# Mutation trials on a minibinder against L-rhamnose mutarotase

The target was a bacterial L-rhamnose mutarotase.

Target sequence: MQRVAQIIRLKPEVIQEYKRIHAAVWPGVLEQIHGSGIRNYSIFLREPENLLFAYFEYHGDDLAADMARMADDPTTQEWWKVTDPMQSPLETIAEGEWWAGAEEVFHTD

Starting binder sequence: NEEEEYELLYKARKQAIPIFLDVHEKLRSGEIKSEKEFKKIYKALLKENGIPRWKYLPYIFEPQF

Predicted structure:
């Protein structure tokens, strides 16, 4: 199992809409998340900085492969067409990132 | 316009998925020895197939919700 933490900025003009759609995420998107081995997926918003913090646990064998297969799902693709324009990657993202990865520096059960 | 650029990006991303999975399997099997070598081969294949590198940000697909 891997623990993953990610950070991205949310555009201020879409905060209400972002919250609204995440209160009722499409069933097909939820099914793809669960089918990809993702569990305990939470997204936190910090205003006024407008930072989104994501945390999830991955229980599969190959995260990169499962995420590539998730990216091939038509329902997930339609969801990302809605959310991608709402977000602004951090200036410090590594090559190929959208959400910036974060190092785990502490864990307890 | 921005909407048209997103549509082009999504098309490029969709074209890249089978290329990514094929090259990634070679990394997993040990045919490709490092992530550095993987990225070099993957980027070359994207270019070879006309998939724009700079406009297509993710080399590794991630949850984006």
């Amino acid at each position: 199992m891997q623990r993953v933490a990610q950070i991205i900025r949310l555009k201020p003009e879409v905060i209400q809409e972002y919250k609204r759609i995440h209160a009722a995420v499409w069933p097909g998107v939820l099914e793809q998340i669960h089918g990809s081995g993702i569990r305990n997926y939470s997204i936190f918003l910090r205003e006024p900085e407008n930072l989104l913090f994501a945390y999830f646990e991955y229980h599969g064998d190959d995260l990169a492969a499962d995420m590539a297969r998730m990216a091939d799902d038509p329902t997930t693709q339609e969801w990302w067409k809605v959310t991608d324009p709402m977000q602004s990657p951090l200036e410090t993202i590594a090559e190929g990132e959208w959400w910036a990865g974060a190092e785990e520096v502490f864990h307890t059960d | 316009n921005e909407e048209e650029e997103y549509e082009l990006l999504y098309k490029a991303r969709k074209q890249a998925i089978p290329i990514f999975l094929d090259v990634h399997e070679k990394l997993r099997s040990g045919e490709i020895k490092s992530e550095k070598e993987f990225k070099k081969i993957y980027k070359a294949l994207l270019k070879e197939n006309g998939i724009p590198r700079w406009k297509y940000l993710p080399y590794i697909f991630e949850p984006q919700f």

None of these binders was made or assayed, and every structure and binding outcome described is a prediction.

## Trial 1: E62->Q

With E62->Q, the binder was predicted to bind better than the starting design. The glutamate, in the binder's C-terminal loop, had held its negative charge close to that of target E97. Glutamine, similar in size but neutral, hydrogen-bonded to the backbone of target W98 and W99, and binder K55 gained a backbone-to-backbone hydrogen bond with target G96. Removing the repulsion probably let the loop settle against this stretch of the target. This variant became the working design.

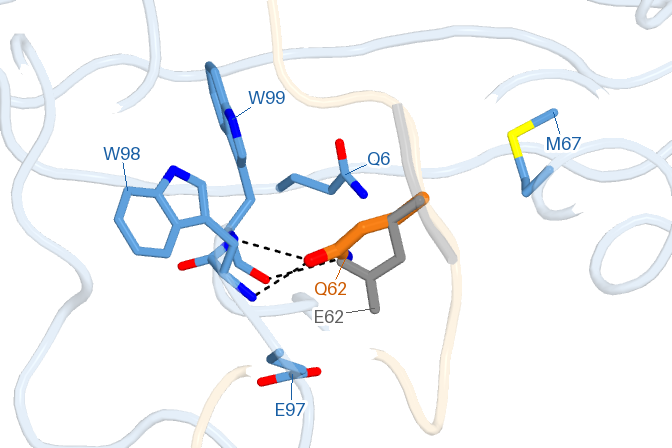
E62->Q, with the old side chain in gray, the new one in orange, and target Q6, M67, E97, W98 and W99 in blue. The close-ups each come from a single predicted structure, whose polar contacts are dashed; some don't hold up in repeat predictions, and the text doesn't count them.

## Trial 2: I60->N/Q64->L

The loop mutations I60->N/Q64->L gave a binder predicted to bind more tightly than the working design, and both were kept. Binder I60 had only grazed target G96, and asparagine found no lasting partner. At position 64, leucine stayed against target W80 and W98 but gave up the W99 contact and the backbone hydrogen bonds to W80 and T83. Binder Y10 also lost its hydrogen bond to target D84. A nonpolar side chain may suit the tryptophans better than an amide, though neither mutation was tried alone.

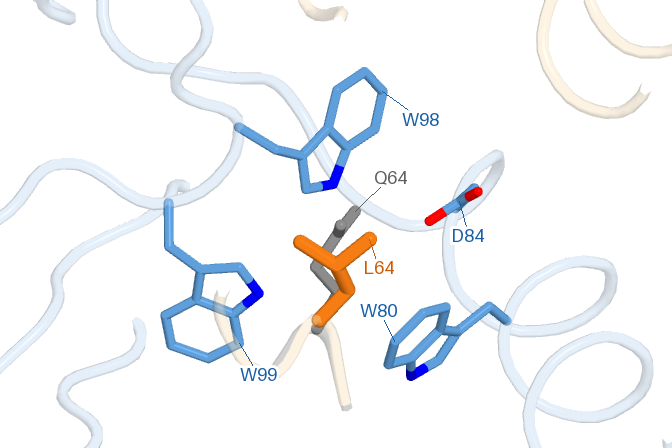
Q64->L beside target W80, D84, W98 and W99.

## Trial 3: P58->L

The P58->L variant was predicted to bind worse and was dropped. This loop proline had just brushed target G96, and leucine made no stable contact, while binder Y10 regained its hydrogen bond to target D84. The contacts did not explain the decline. Proline restricts the backbone, so it may have helped hold the loop in shape.

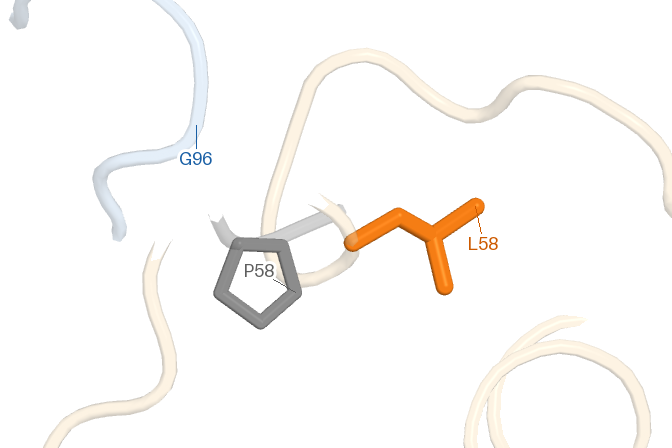
P58->L near target G96.

## Trial 4: R13->S/F61->I

With R13->S/F61->I, the binder was predicted to bind far more weakly, so the working design stood. R13, in the binder's first helix, had formed a salt bridge with target D84, and loop residue F61 had rested against target M67, A68 and A71. The mutant could not be placed reliably on the target, leaving its contacts unknown. Losing the charge, the aromatic ring or both could have been responsible.

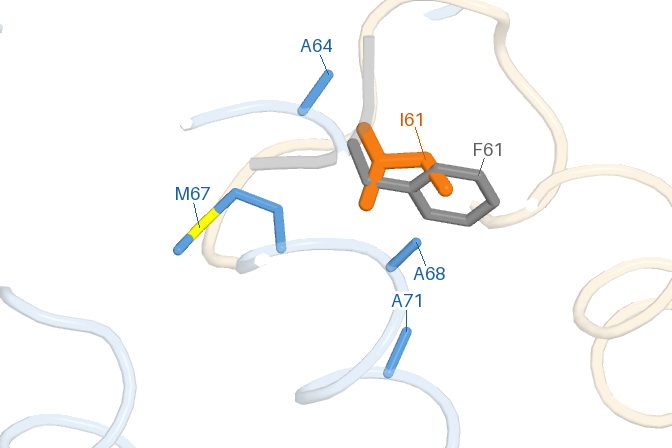
F61->I with target A64, M67, A68 and A71.

## Trial 5: F65->S

F65->S produced a binder predicted to bind more weakly, and it was not kept. The binder's terminal phenylalanine had filled a pocket lined by target V29, I33, Y41, M70, T76, W79 and W80, with its backbone hydrogen-bonded to target Y18 and H22. Serine made backbone hydrogen bonds to target Y18 and Q87 but supplied none of the packing. A new contact between binder P63 and target I38 apparently could not make up for the vacated pocket.

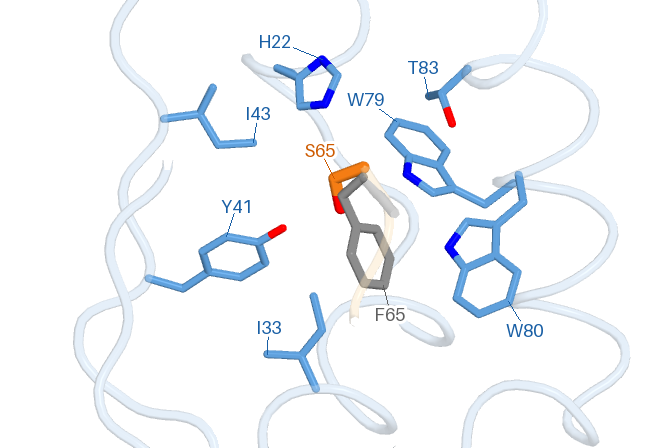
F65->S among target H22, I33, Y41, W79 and W80.

## Trial 6: P58->Y

The binder carrying P58->Y was predicted to bind worse and was set aside. Tyrosine lay against target E97 and W98, where proline had merely skimmed G96. Binder Y10 also gained a hydrogen bond to target D84, and binder R13 a contact with target W80. A poorer result despite added contacts suggested, as with leucine, that proline's effect on the backbone mattered more than side-chain reach.

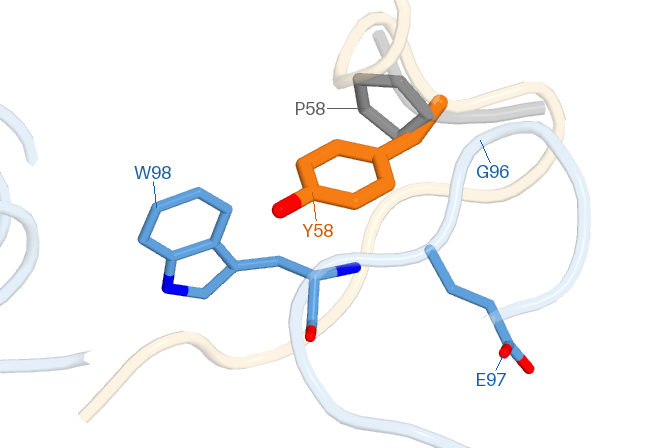
P58->Y alongside target G96, E97 and W98.

## Trial 7: L9->F/P58->A

The L9->F/P58->A variant was predicted to bind much worse, and neither mutation was retained. Before and after, position 9 in the first helix hardly reached target D84, and position 58 hardly reached target G96.

The changes lay elsewhere. Binder R13 exchanged its salt bridge with target D84 for contact with W80, and binder F65 lost target T76. Hydrogen bonds appeared from binder Y10 to target D84 and from the binder's L64 backbone to target W80. Either mutation might have shifted how the binder sat.

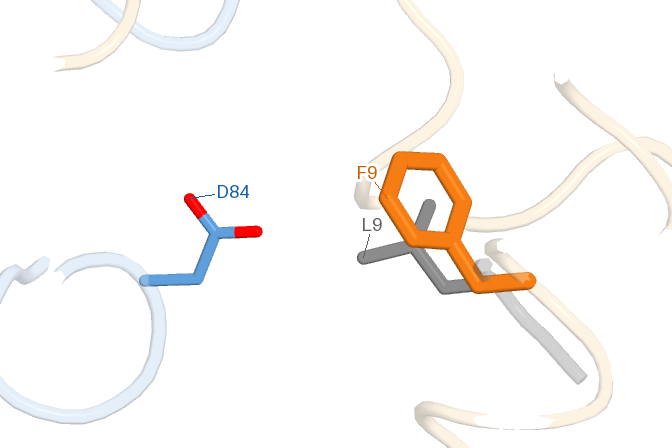
L9->F near target D84.

## Trial 8: Y59->L/L64->M

With Y59->L/L64->M, the binder was predicted to bind better, and it became the working design. Leucine at loop position 59 stayed against target E95 without tyrosine's hydrogen bond. Methionine at 64 kept target W80 and W98 and also reached W99, while binder H24 gained contact with target A65. Methionine's flexible, sulfur-containing chain often fits well against aromatic rings, a plausible reason for the gain, although its effect was not separated from that of Y59->L.

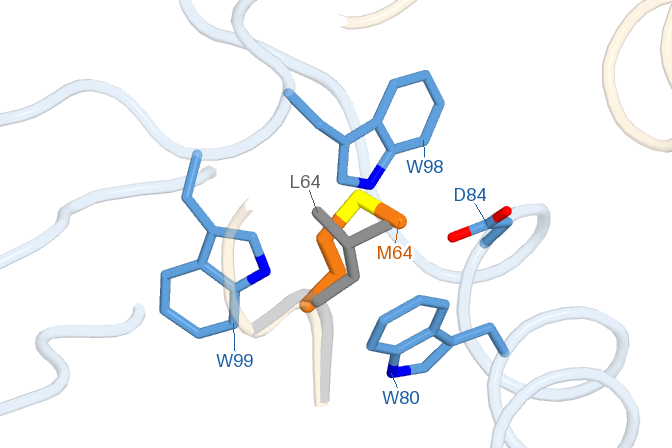
L64->M beside target W80, D84, W98 and W99.

## Trial 9: E2->Y/K43->S

E2->Y/K43->S gave a variant predicted to bind far more weakly than the new working design, and it was discarded. E2, in the binder's first helix, had formed a salt bridge with target K11, and K43, in the second, with target E95. Neither neutral replacement held a steady contact. Charge pairing therefore seemed important, though the share of each bridge remained unknown.

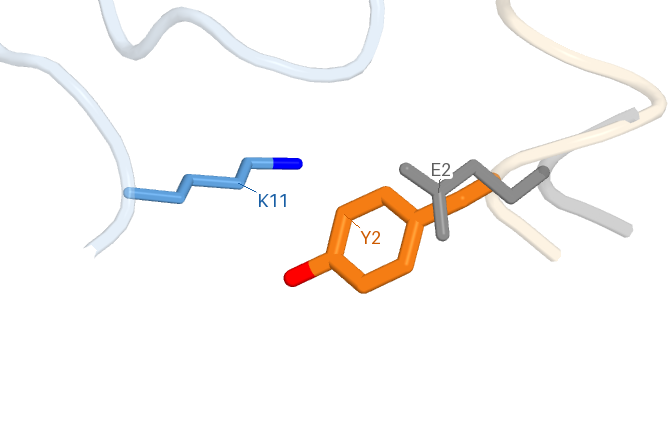
E2->Y near target K11.

## Trial 10: P58->Y/P63->T

The P58->Y/P63->T binder was predicted to bind far worse and was not carried forward. Binder P63 had nestled against target Y41, F56, M67 and M70, with a backbone hydrogen bond to Q6. Threonine instead touched target W99 and bonded to its backbone, while binder Y58 leaned on target G96.

Binder Q62 lost its bonds to target W98 and W99, and binder M64 lost W98. New backbone hydrogen bonds joined binder Q62 to target Q6 and binder F65 to target Q87. Without these prolines, the loop seemed to have slipped into a poorer arrangement.

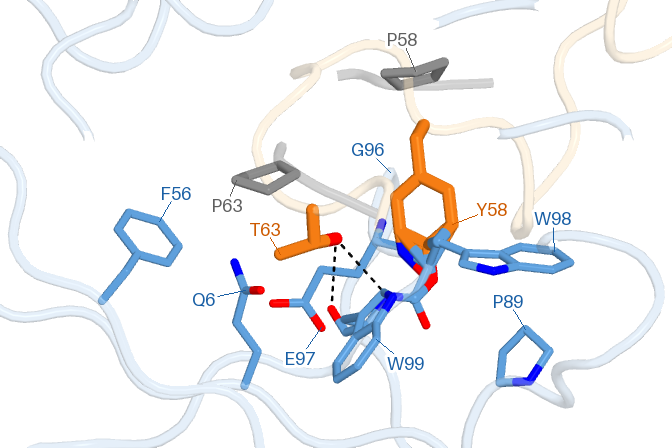
P58->Y/P63->T with target Q6, F56, G96, W98 and W99.

## Trial 11: R13->K/F65->G

With R13->K/F65->G, the binder was predicted to bind much more weakly, and the working design was unchanged. No trustworthy model of the complex emerged. Lysine preserved the positive charge that had paired with target D84, whereas glycine left nothing to fill the pocket around target Y41, W79 and W80. Given trial 5, the missing ring probably contributed, but a cost from lysine could not be excluded.

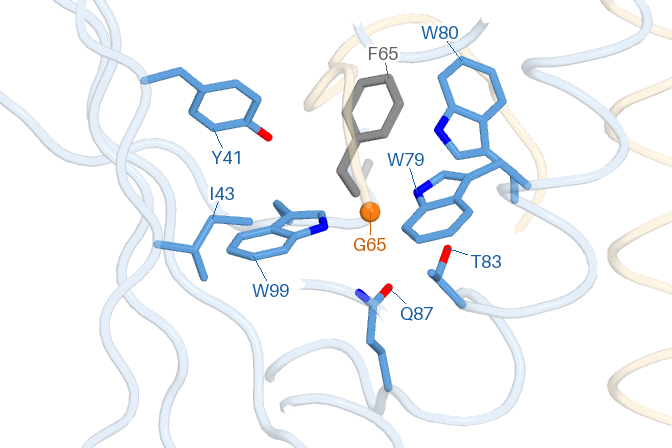
F65->G among target Y41, I43, W79, W80 and Q87.

## Trial 12: Y10->R/M64->P

The Y10->R/M64->P variant was predicted to bind much worse and was rejected. In the first helix, arginine kept tyrosine's contact with target K81 but not with D84. Proline at 64 made a backbone hydrogen bond to target W80 but lost methionine's packing against W80, W98 and W99. Binder P63 also lost target Y41, and binder F65 lost target T76 and W80, suggesting that consecutive prolines distorted the tail.

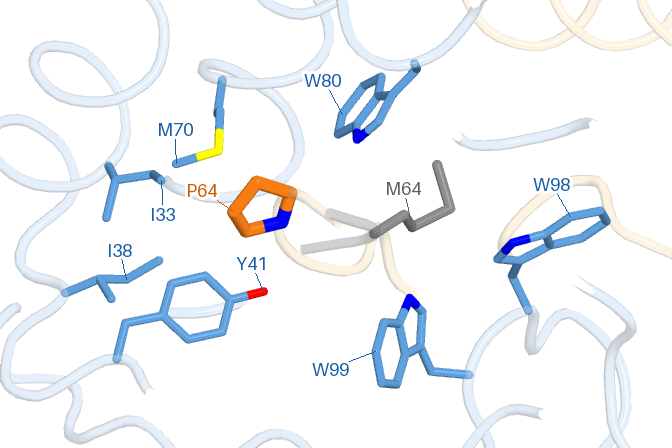
M64->P with target Y41, M70, W80, W98 and W99.

## Trial 13: I17->N/F61->W

I17->N/F61->W yielded a binder predicted to bind far more weakly, and both mutations were dropped. I17, in the binder's first helix, had lain against target A71 and D72. Asparagine touched target A68 and hydrogen-bonded to its backbone and to D72. Tryptophan at 61 kept phenylalanine's partners and added target W80. Meanwhile, binder L21 lost target A65, and binder R28 came near the similarly charged target R69. The polar residue or the larger ring may have displaced the helix.

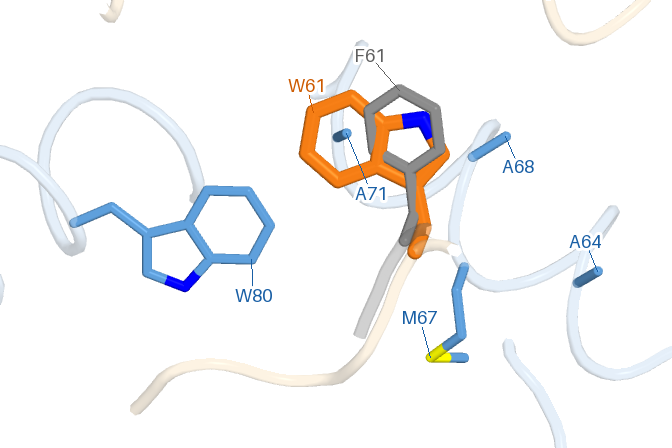
F61->W with target A64, M67, A68, A71 and W80.

## Trial 14: F65->I

With F65->I, the binder was predicted to bind worse, so phenylalanine stayed. Isoleucine touched target V25, Y41 and W79, but lost the rest of the pocket and the backbone hydrogen bonds to Y18 and H22. Binder P63 gained target I38, and binder R53 lost its salt bridge with target E95. Together with the serine result, this implied that the pocket favored a large, flat ring over hydrophobicity alone.

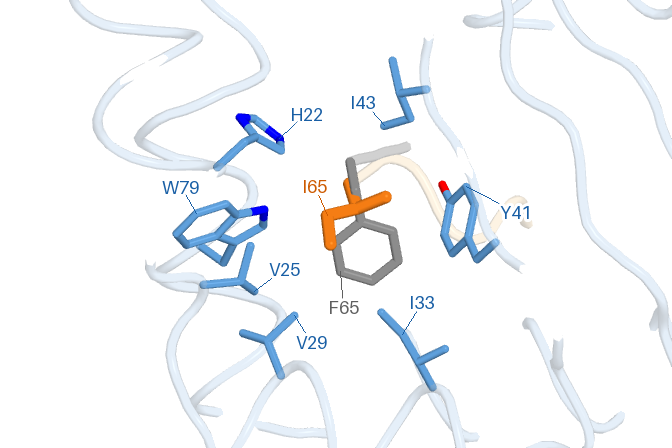
F65->I among target H22, V25, V29, I33, Y41 and W79.

## Trial 15: R13->N/P58->Y

The R13->N/P58->Y variant was predicted to bind more weakly and was not adopted. The salt bridge from binder R13 to target D84 disappeared, and neither new side chain engaged the target consistently. Binder Y10 gained hydrogen bonds to target D84 and the W80 backbone, and binder N60 met target G96. Because P58->Y had already been unfavorable alone, the decline could not be assigned to the lost bridge.

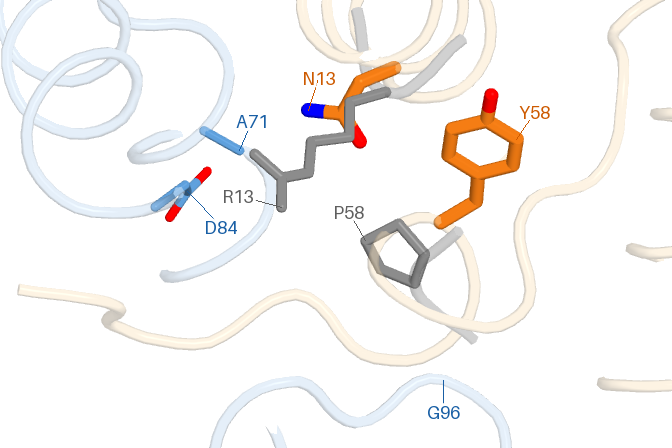
R13->N/P58->Y with target A71, D84 and G96.

## Trial 16: P63->F/M64->H

The binder with P63->F/M64->H was predicted to bind far worse, leaving the working design in place. Phenylalanine kept target F56, M67 and M70 and added I33 and I38, but lost Y41 and the backbone hydrogen bond to Q6. Histidine retained target W80, W98 and W99 and gained a backbone hydrogen bond to W80. The cost may have come from losing proline's geometry, from placing a more polar group among the tryptophans, or both.

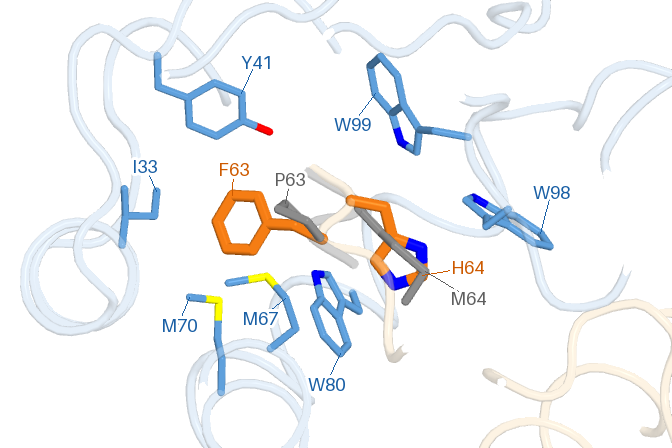
P63->F/M64->H among target I33, Y41, M67, M70, W80, W98 and W99.

## Trial 17: M64->V

M64->V alone gave a binder predicted to bind much more weakly, and it was discarded. Valine still touched target W80, W98 and W99 and added a backbone hydrogen bond to W80, while binder P63 gained target I38. The contacts thus offered no clear explanation. Valine is short and branches next to the backbone, so it may have fitted the tryptophans less comfortably than methionine.

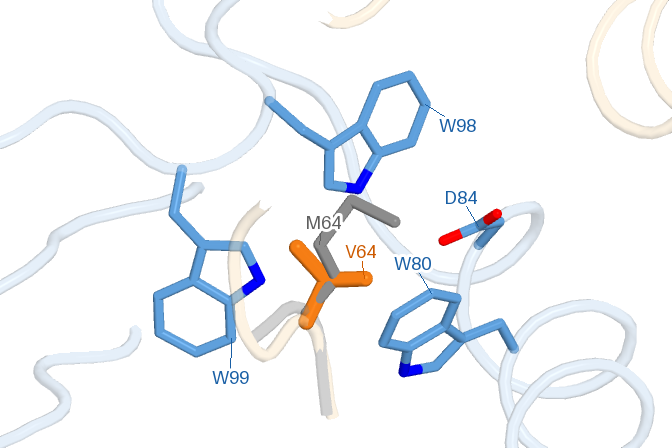
M64->V beside target W80, D84, W98 and W99.

## Trial 18: P63->V/M64->W

The P63->V/M64->W variant was predicted to bind much worse and was not kept. Valine held target Y41, F56 and M67 and added I38, but lost M70 and the backbone hydrogen bond to Q6. Tryptophan kept methionine's partners and added a backbone hydrogen bond to target W80, while binder H24 lost target A65. A looser backbone at 63 or excess bulk at 64 could have been responsible.

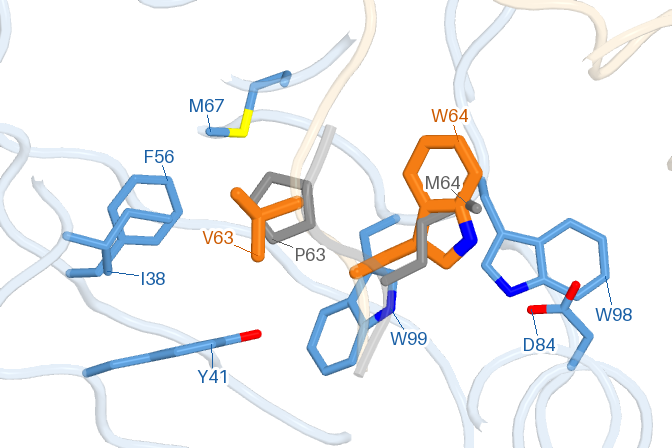
P63->V/M64->W among target I38, Y41, F56, M67, W98 and W99.

## The final design

The best design overall was the working design from trial 8. It differed from the start by Y59->L/I60->N/E62->Q/Q64->M and was predicted to bind far better, with a confidently modelled interface.

Final binder sequence: NEEEEYELLYKARKQAIPIFLDVHEKLRSGEIKSEKEFKKIYKALLKENGIPRWKYLPLNFQPMF

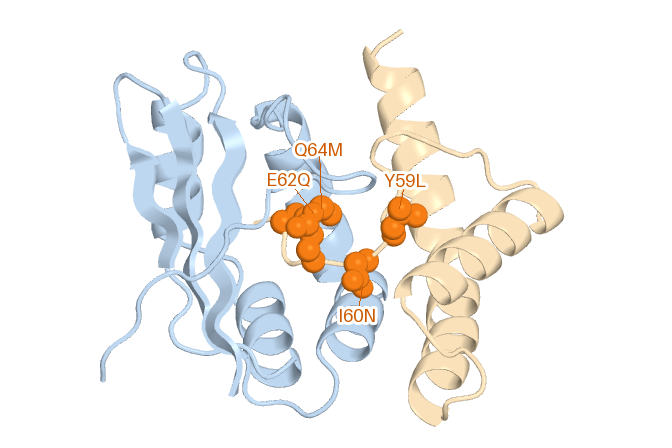
The final complex, with the target in pale blue, the binder in pale orange and the side chains that differ from the start as orange spheres.

## What this target wants from a binder

The predictions favored a closely fitted C-terminal loop. Binder position 65 did best with phenylalanine in the pocket around target Y41, W79 and W80. Position 64 suited a flexible, nonpolar methionine among target W80, W98 and W99, and position 62 a neutral amide bonding to the target backbone near E97. Proline was preferred at 58 despite minimal contact. Binder F61 and P63, both against target M67, also appeared worth keeping, though they were changed only in pairs.

On the same paired evidence, the predictions favored a nonpolar residue at binder position 17 and salt bridges from binder E2, R13 and K43 to target K11, D84 and E95, respectively.

They argued against a negative charge at 62, a smaller side chain at 65, valine at 64 and replacement of the loop prolines. Proline, histidine and tryptophan at 64 also fared poorly, each alongside another mutation. Extra contacts were an unreliable guide, since a backbone hydrogen bond from binder position 64 to target W80 recurred in variants predicted to bind far more weakly.